A glutamine on one of the target's helices sits in the middle of this binding site, with small and hydrophobic residues to one side and aspartates to the other. The target is a YbjN domain-containing protein from Pseudidiomarina, or possibly one domain of it.

Target sequence: MRNTGLKLAMLLAIFSASSQAQVGGTDAEENYDKRVKIALQETDFNYEIDEDGDFKLVMEFDDARSQVVYVSTRTYRLEHLEIREVWSIGHVSDTQLSAELANQFLSESSDMILGGWEQQTWGDQQVVIFRAKMSANASGETLASAIGAVSQTADDIEKELVGTDEL

Starting minibinder, 64 residues: MNWDLVSKAAREIAEEILASGEPSGIVKRLTVYDPEDGSTVTVEAKFRRFKVGDESQVFFKLRR

The binder lays its second and third strands across that glutamine, Gln152, pairing backbone with the target at Glu60 and Asp62 on one edge and Ile113 on the other. All structures and binding outcomes here come from computation, not experiment. Edited residues always belong to the binder, and the starting design is the current lead until a variant replaces it.

## Val52 to Pro, Arg63 to Phe

Val52, on the second strand, rests against target Asp44 and Phe45. Arg63, on the third, touches target Met112 and forms a salt bridge with Asp111. What do proline and phenylalanine do here?

Result: Predicted affinity falls sharply, and no reliable complex emerges. Proline may distort the strand, and phenylalanine cannot pair with an acid, but either edit could be responsible.

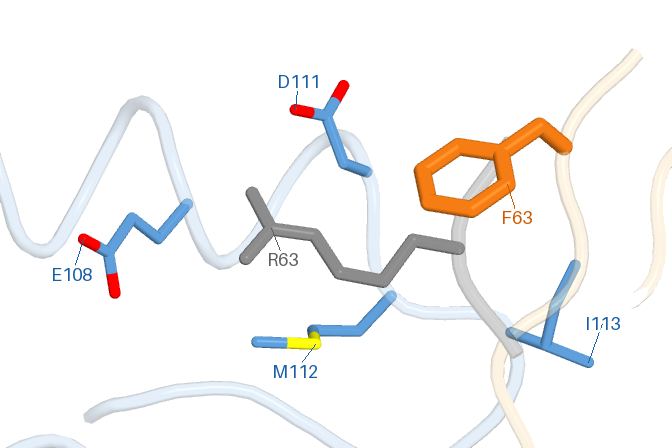
Arg63 to Phe, overlaid on the earlier pose near target Asp111 and Met112, with the old side chain gray, the new one orange and target residues blue. Dashes in these pictures mark polar contacts in a single prediction; the text follows the consensus of the predictions, so the two can differ.

## Lys46 to Thr, Arg63 to Lys

Lys46, on the second strand, touches target Gln152 and pairs with Asp156, while Arg63 pairs with target Asp111. How do shorter side chains fare?

Result: Predicted affinity rises, and this variant becomes the current lead. Thr46 hardly reaches the target, and Lys63 keeps the packing without the salt bridge. Binder Phe59 gains a backbone hydrogen bond to target Gln152, and binder Lys61 now meets target Met112. A closer fit may outweigh the lost charge pairs.

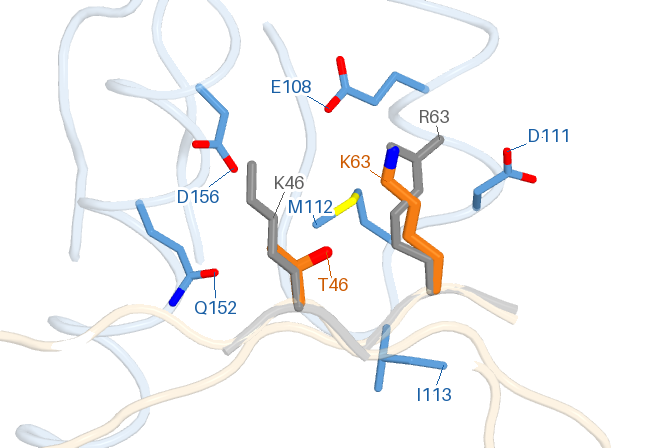
Lys46 to Thr and Arg63 to Lys, with target Asp111, Met112, Gln152 and Asp156.

## Lys51 to Glu, Lys63 to Arg

Lys51, on the second strand, pairs backbone with target Glu60 and lies against Phe61 and Asp62. Lys63 touches target Asp111 and Met112. What follows from reversing one charge and restoring the arginine?

Result: The predicted loss is large. The salt bridge to target Asp111 returns, but the newly gained contacts of binder Phe59 and Lys61 vanish. Glu51 keeps only its backbone bond, and binder Glu55 comes near target Asp44. Repulsion from this acidic surface probably contributes.

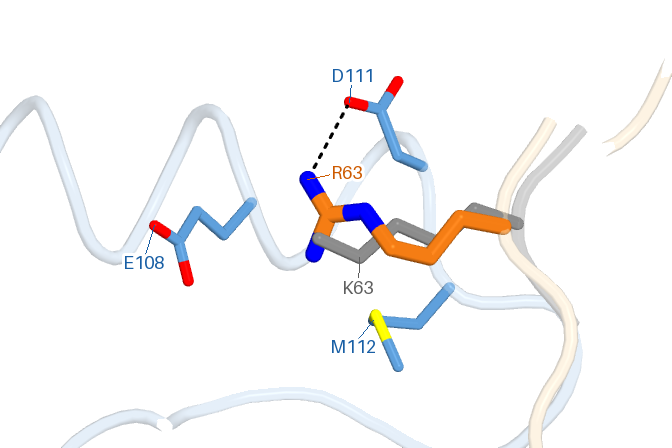
Lys63 to Arg, with target Asp111 and Met112.

## Val52 to Ile, Lys61 to Leu

Val52 touches target Asp44 and Phe45. Lys61, on the third strand, lies across target Met112, Ala149, Gln152 and Thr153 and pairs with Asp156. Does added hydrophobicity suit these spots?

Result: Predicted affinity is lower. Ile52 keeps the same partners, but Leu61 retains only Gln152 and Thr153, and the backbone bond from binder Leu62 to target Ile113 disappears. Leucine may fit this partly polar spot poorly.

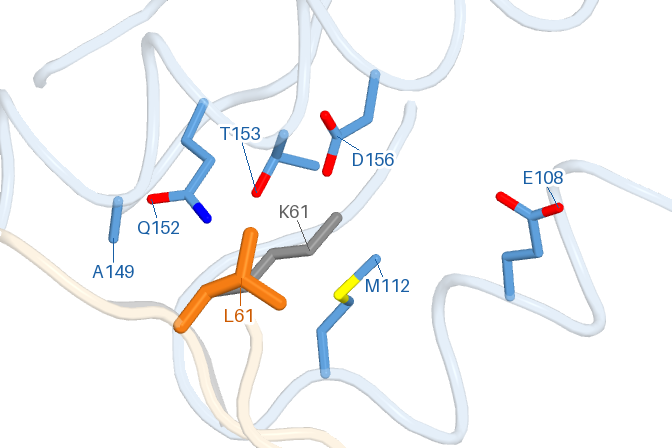
Lys61 to Leu, with target Met112, Ala149, Gln152, Thr153 and Asp156.

## Arg49 to Tyr

Arg49, on the second strand, holds target Asp62 by both a backbone bond and a salt bridge. What does an aromatic ring do in its place?

Result: Predicted affinity decreases steeply. Tyr49 still touches Asp62 but makes neither link, and binder Ser24 loses its backbone bond to the same aspartate. The ring seems to unsettle the pairing along this edge.

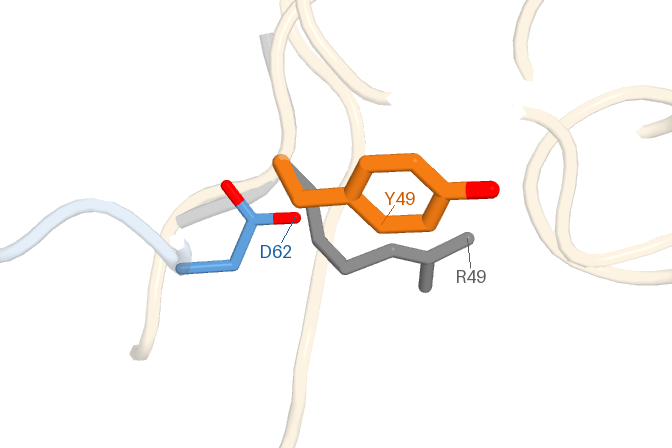
Arg49 to Tyr, with target Asp62.

## Arg48 to Met, Lys63 to Gly

Arg48, on the second strand, lies against target Phe61 and Gln152 and pairs with Asp63, Asp155 and Asp156, despite the nearby Arg65. Lys63 touches target Asp111 and Met112. How does the binder fare without these charges?

Result: The variant is far inferior by the score, with no dependable binding pose. Methionine cannot balance the acidic cluster, and glycine may loosen the third strand. Their effects cannot be separated.

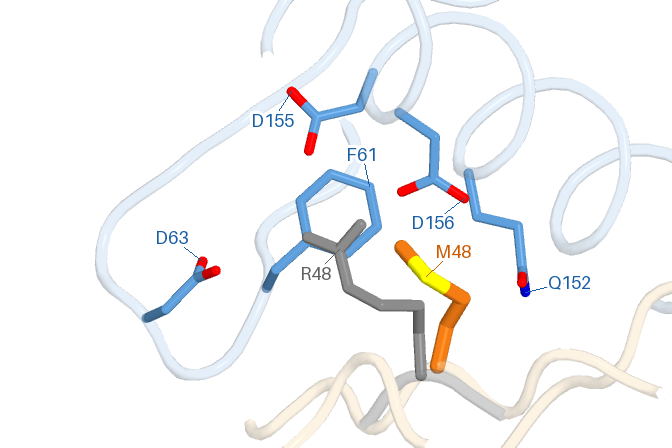
Arg48 to Met, overlaid on the earlier pose near target Asp63, Asp155 and Asp156.

## Arg49 to Lys, Lys51 to Arg

Arg49 holds target Asp62, and Lys51 pairs backbone with target Glu60. Does it matter which basic residue sits where?

Result: Predicted affinity is about the same, and the current lead stays. Both positions keep their backbone bonds. The salt bridge to Asp62 goes while Arg51 forms one with Glu60, so the changes may offset each other.

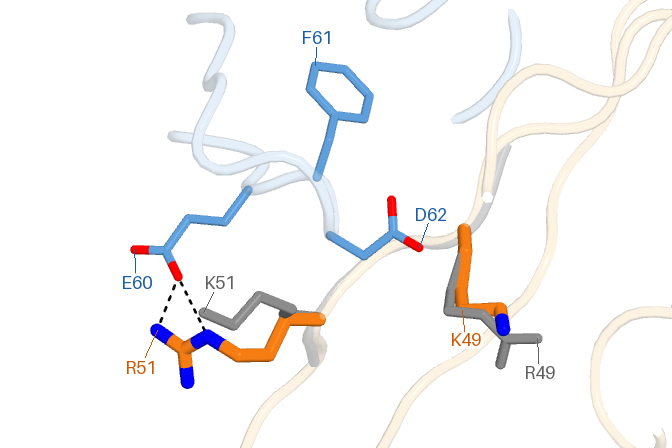
Arg49 to Lys and Lys51 to Arg, with target Glu60, Phe61 and Asp62.

## Arg49 to Tyr, Lys51 to Asn

Arg49 and Lys51 again give up their places along target Glu60 to Asp62. What happens with neutral, polar replacements?

Result: There is a large predicted loss, and the binder cannot be placed with confidence. Tyr49 was already costly alone, so the share due to Asn51 is unknown.

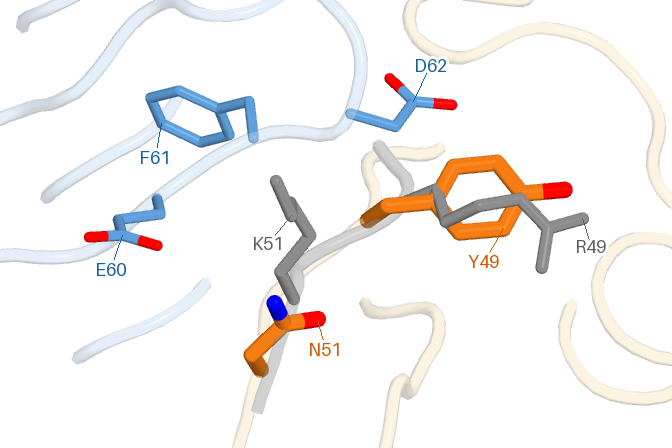
Arg49 to Tyr and Lys51 to Asn, overlaid on the earlier pose near target Glu60 and Asp62.

## Lys51 to Pro

Lys51 bonds to target Glu60 through its main chain. What is the effect of a side chain that loops back onto that main chain?

Result: Predicted affinity is much lower, and the model finds no convincing complex. Proline lacks an amide hydrogen and fits strands poorly, so it probably breaks the pairing.

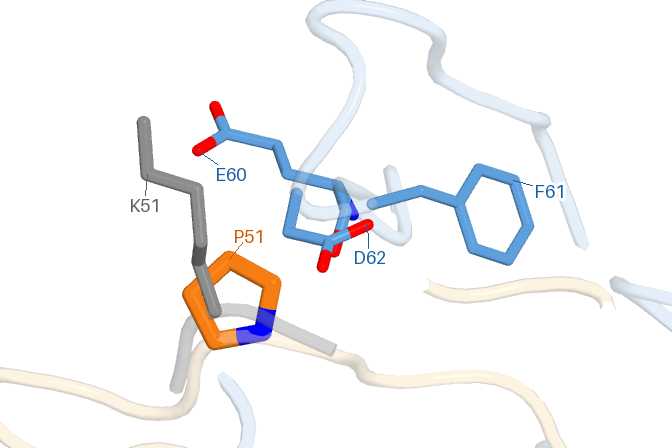
Lys51 to Pro, overlaid on the earlier pose near target Glu60, Phe61 and Asp62.

## Lys63 to Gly, Arg64 to Ser

Lys63 touches target Asp111 and Met112. The terminal Arg64 bonds to the backbone of target Ser110 and Asp111 and rests on Ile113. How do small residues serve at this end?

Result: Predicted affinity falls a long way, leaving the pose uncertain. Together the edits remove packing and positive charge and add flexibility, which may release the end of the strand.

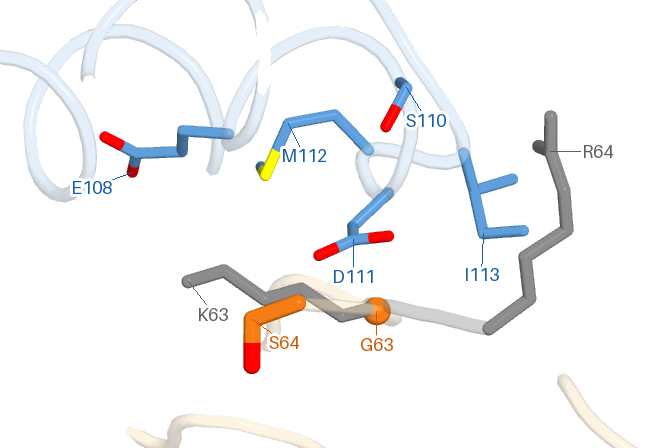
Lys63 to Gly and Arg64 to Ser, overlaid on the earlier pose near target Ser110 to Ile113.

## Phe50 to Arg, Lys63 to Asn

Phe50, on the second strand, nestles against target Met59, Phe61 and Gly148, and Lys63 lies on target Asp111 and Met112. What comes of arginine and asparagine here?

Result: Predicted affinity decreases greatly, with no trustworthy pose. Burying a charge in a hydrophobic patch is a likely cause, though Asn63 may contribute.

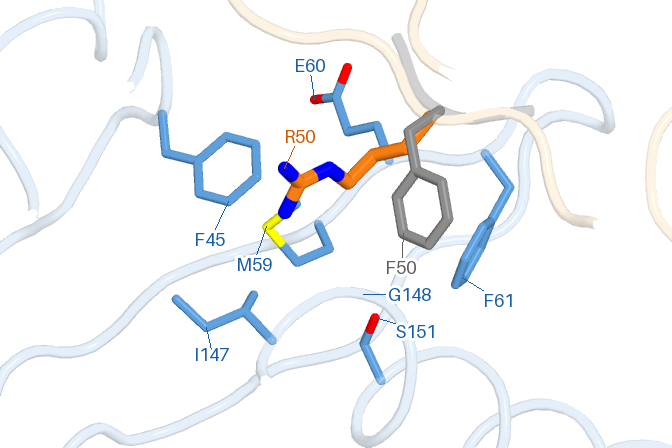
Phe50 to Arg, overlaid on the earlier pose near target Met59, Phe61 and Gly148.

## Phe59 to Tyr, Leu62 to Met

On the third strand, Phe59 covers target Phe45, Ala144, Ser145 and Gly148, while Leu62 packs and pairs backbone with target Ile113. Do conservative edits make a difference?

Result: This is a predicted gain, and both edits enter the current lead. The new residues keep the same partners, so the contacts do not explain the improvement or show which edit supplies it.

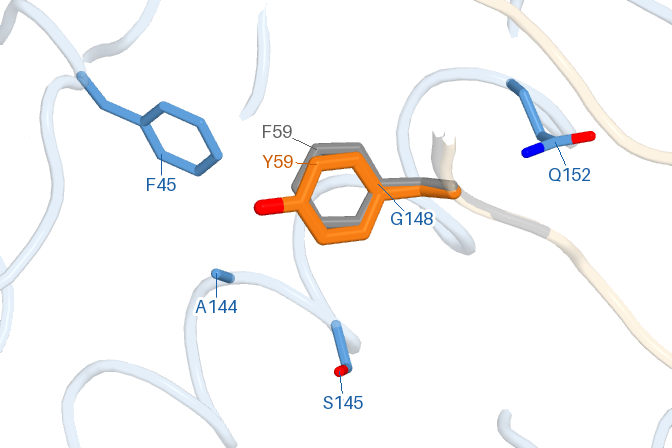
Phe59 to Tyr, with target Phe45, Ala144, Ser145 and Gly148.

## Phe60 to Leu

Phe60, on the third strand, only grazes target Ala149 and Gln152. What changes when its ring goes?

Result: Predicted affinity holds level, and Phe60 is kept. Leucine makes equally little contact, suggesting that this side chain adds little to the interface.

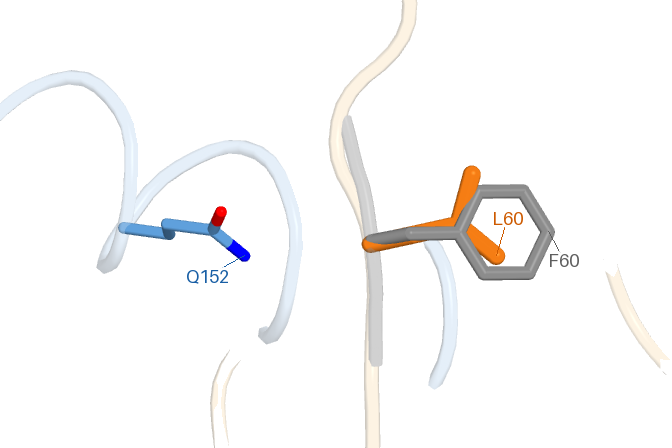
Phe60 to Leu, with target Gln152.

## Lys61 to Ile

Lys61 spans target Met112, Ala149, Gln152 and Thr153 and reaches Asp156. How does isoleucine, a natural strand former, compare?

Result: The variant is inferior by the score. Ile61 touches only Ala149 and Gln152, and the salt bridge is gone. As with leucine, a branched, nonpolar side chain appears to lack the reach or polarity that suits this spot.

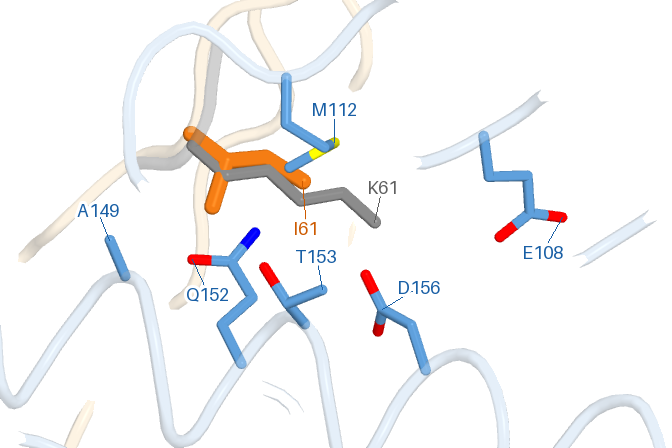
Lys61 to Ile, with target Met112, Ala149, Gln152 and Asp156.

## Ser24 to Asn, Tyr59 to Ile

Ser24, in a loop, hydrogen bonds to target Asp62. Tyr59 covers target Phe45, Ala144, Ser145 and Gly148. What do a larger polar residue and an aliphatic one bring?

Result: Predicted affinity falls heavily, and no pose is well supported. Isoleucine may cover the shallow helix surface less well than a flat ring, or asparagine may crowd Asp62.

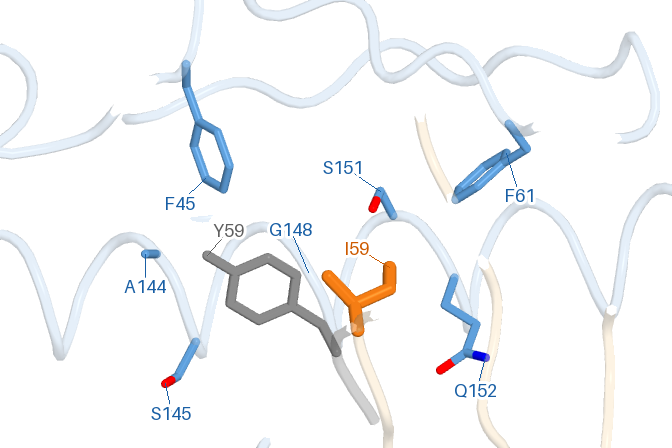
Tyr59 to Ile, with target Phe45, Ala144, Ser145 and Gly148.

## Phe50 to Ala, Tyr59 to Phe

Phe50 touches target Met59, Phe61 and Gly148, and Tyr59 sits beside it on target Phe45 and the helix. What happens when both are trimmed?

Result: Predicted affinity is lower. Ala50 reaches only target Phe61, while binder Phe59 leaves target Ala144 and Ser145 and meets Met59. The remaining ring seems to shift toward the vacated space without fully compensating.

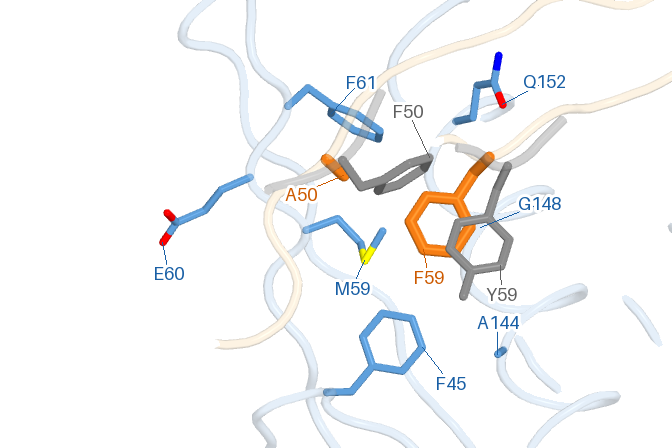
Phe50 to Ala and Tyr59 to Phe, with target Phe45, Met59, Phe61 and Gly148.

## Lys61 to Gln

Lys61 stretches from target Met112 across the helix to Asp156. How does a neutral amide behave there?

Result: Predicted affinity increases, making this variant the current lead. Gln61 gives up the salt bridge, keeps packing on target Met112 and Ala149, and hydrogen bonds to the backbone of target Leu114. Target Gln152 now bonds to the backbone of binder Thr46 and Phe60 instead of Tyr59. The Leu114 bond, which leucine and isoleucine side chains cannot make, plausibly explains the gain.

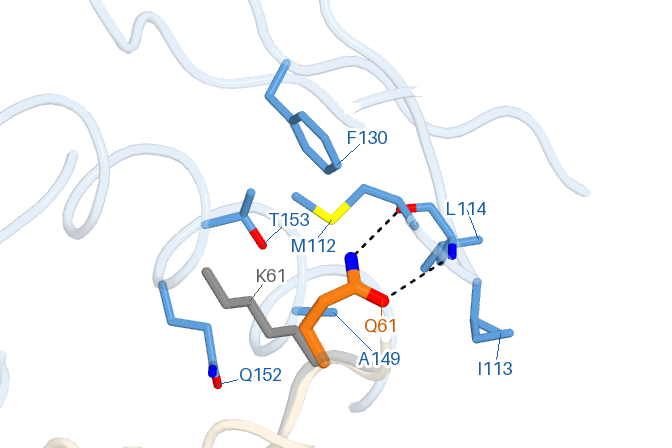
Lys61 to Gln, with target Met112, Leu114, Ala149 and Gln152.

## Ser24 to Arg, Val52 to Tyr

Ser24 bonds to target Asp62, and Val52 rests on target Asp44 and Phe45. What is the effect of enlarging both?

Result: Predicted affinity is far lower. Despite its complementary charge, Arg24 scarcely meets Asp62, and Tyr52 keeps only Phe45. One or both may be too bulky.

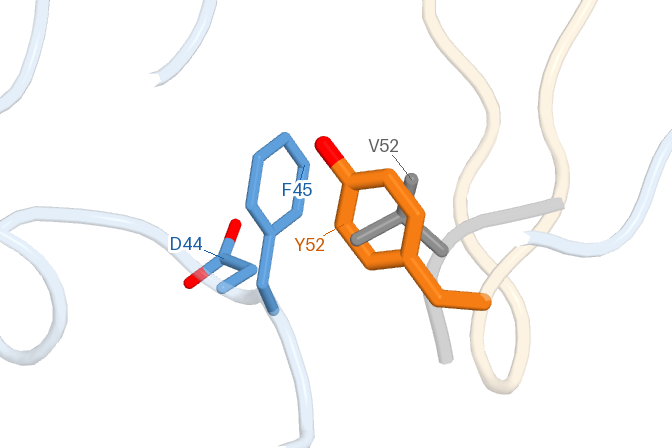
Val52 to Tyr, with target Asp44 and Phe45.

## Arg64 to Lys

Arg64 bonds to the backbone of target Ser110 and Asp111 and lies on Ile113. Does the choice of basic residue matter?

Result: Predicted affinity is essentially unchanged, so Arg64 stays. Lysine makes the same contacts, suggesting that either long, positive side chain serves.

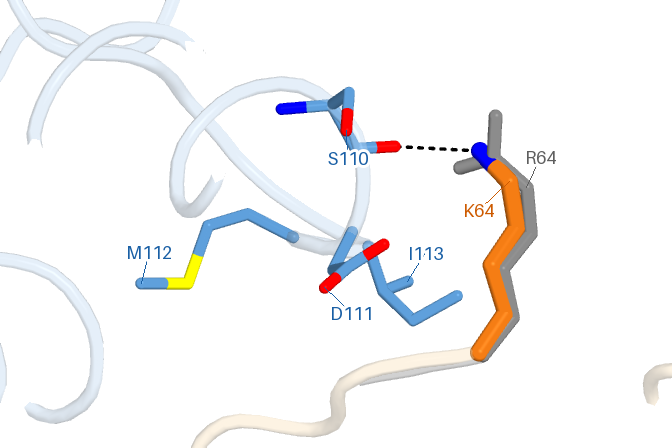
Arg64 to Lys, with target Ser110, Asp111 and Ile113.

## What the predictions favor

The best design carries Lys46 to Thr, Phe59 to Tyr, Lys61 to Gln, Leu62 to Met and Arg63 to Lys. It is far superior to the start by the score, and its interface is predicted with confidence.

Final sequence: MNWDLVSKAAREIAEEILASGEPSGIVKRLTVYDPEDGSTVTVEATFRRFKVGDESQVYFQMKR

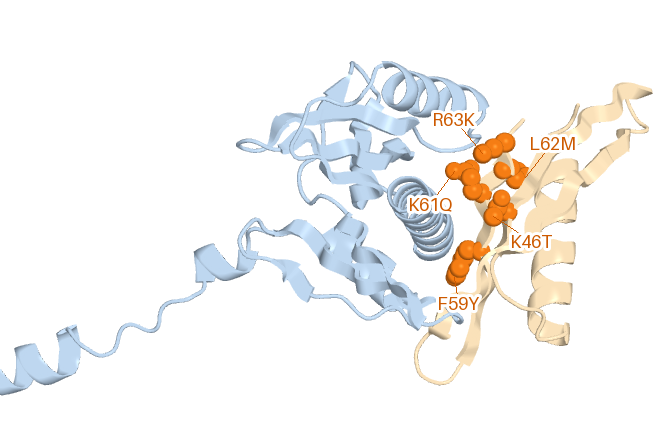
The whole final complex, with the target pale blue, the binder pale orange and side chains that differ from the start as orange spheres.

The predictions favor a binder that pairs backbone along both edges: positions 49 and 51 with target Asp62 and Glu60, and positions 62 and 64 with target Ile113 and Asp111. Between them, aromatic rings at binder 50 and 59 cover the patch around target Phe45, Met59, Phe61 and Gly148.

Binder Arg48 faces the target's aspartate cluster, and arginine or lysine suits binder 49, 51 and 64. Yet salt bridges are not always worth keeping. Glutamine is favored at binder 61, where it reaches the target's backbone, and the pairing of Thr46 with Lys63 is favored over the original residues.

Avoid proline at binder 51, tyrosine at 49 and branched hydrophobic residues at 61. On weaker evidence from paired edits, also avoid an acid at 51, glycine at 63, loss of either ring, and replacing the compact Ser24 or Val52 with bulky residues.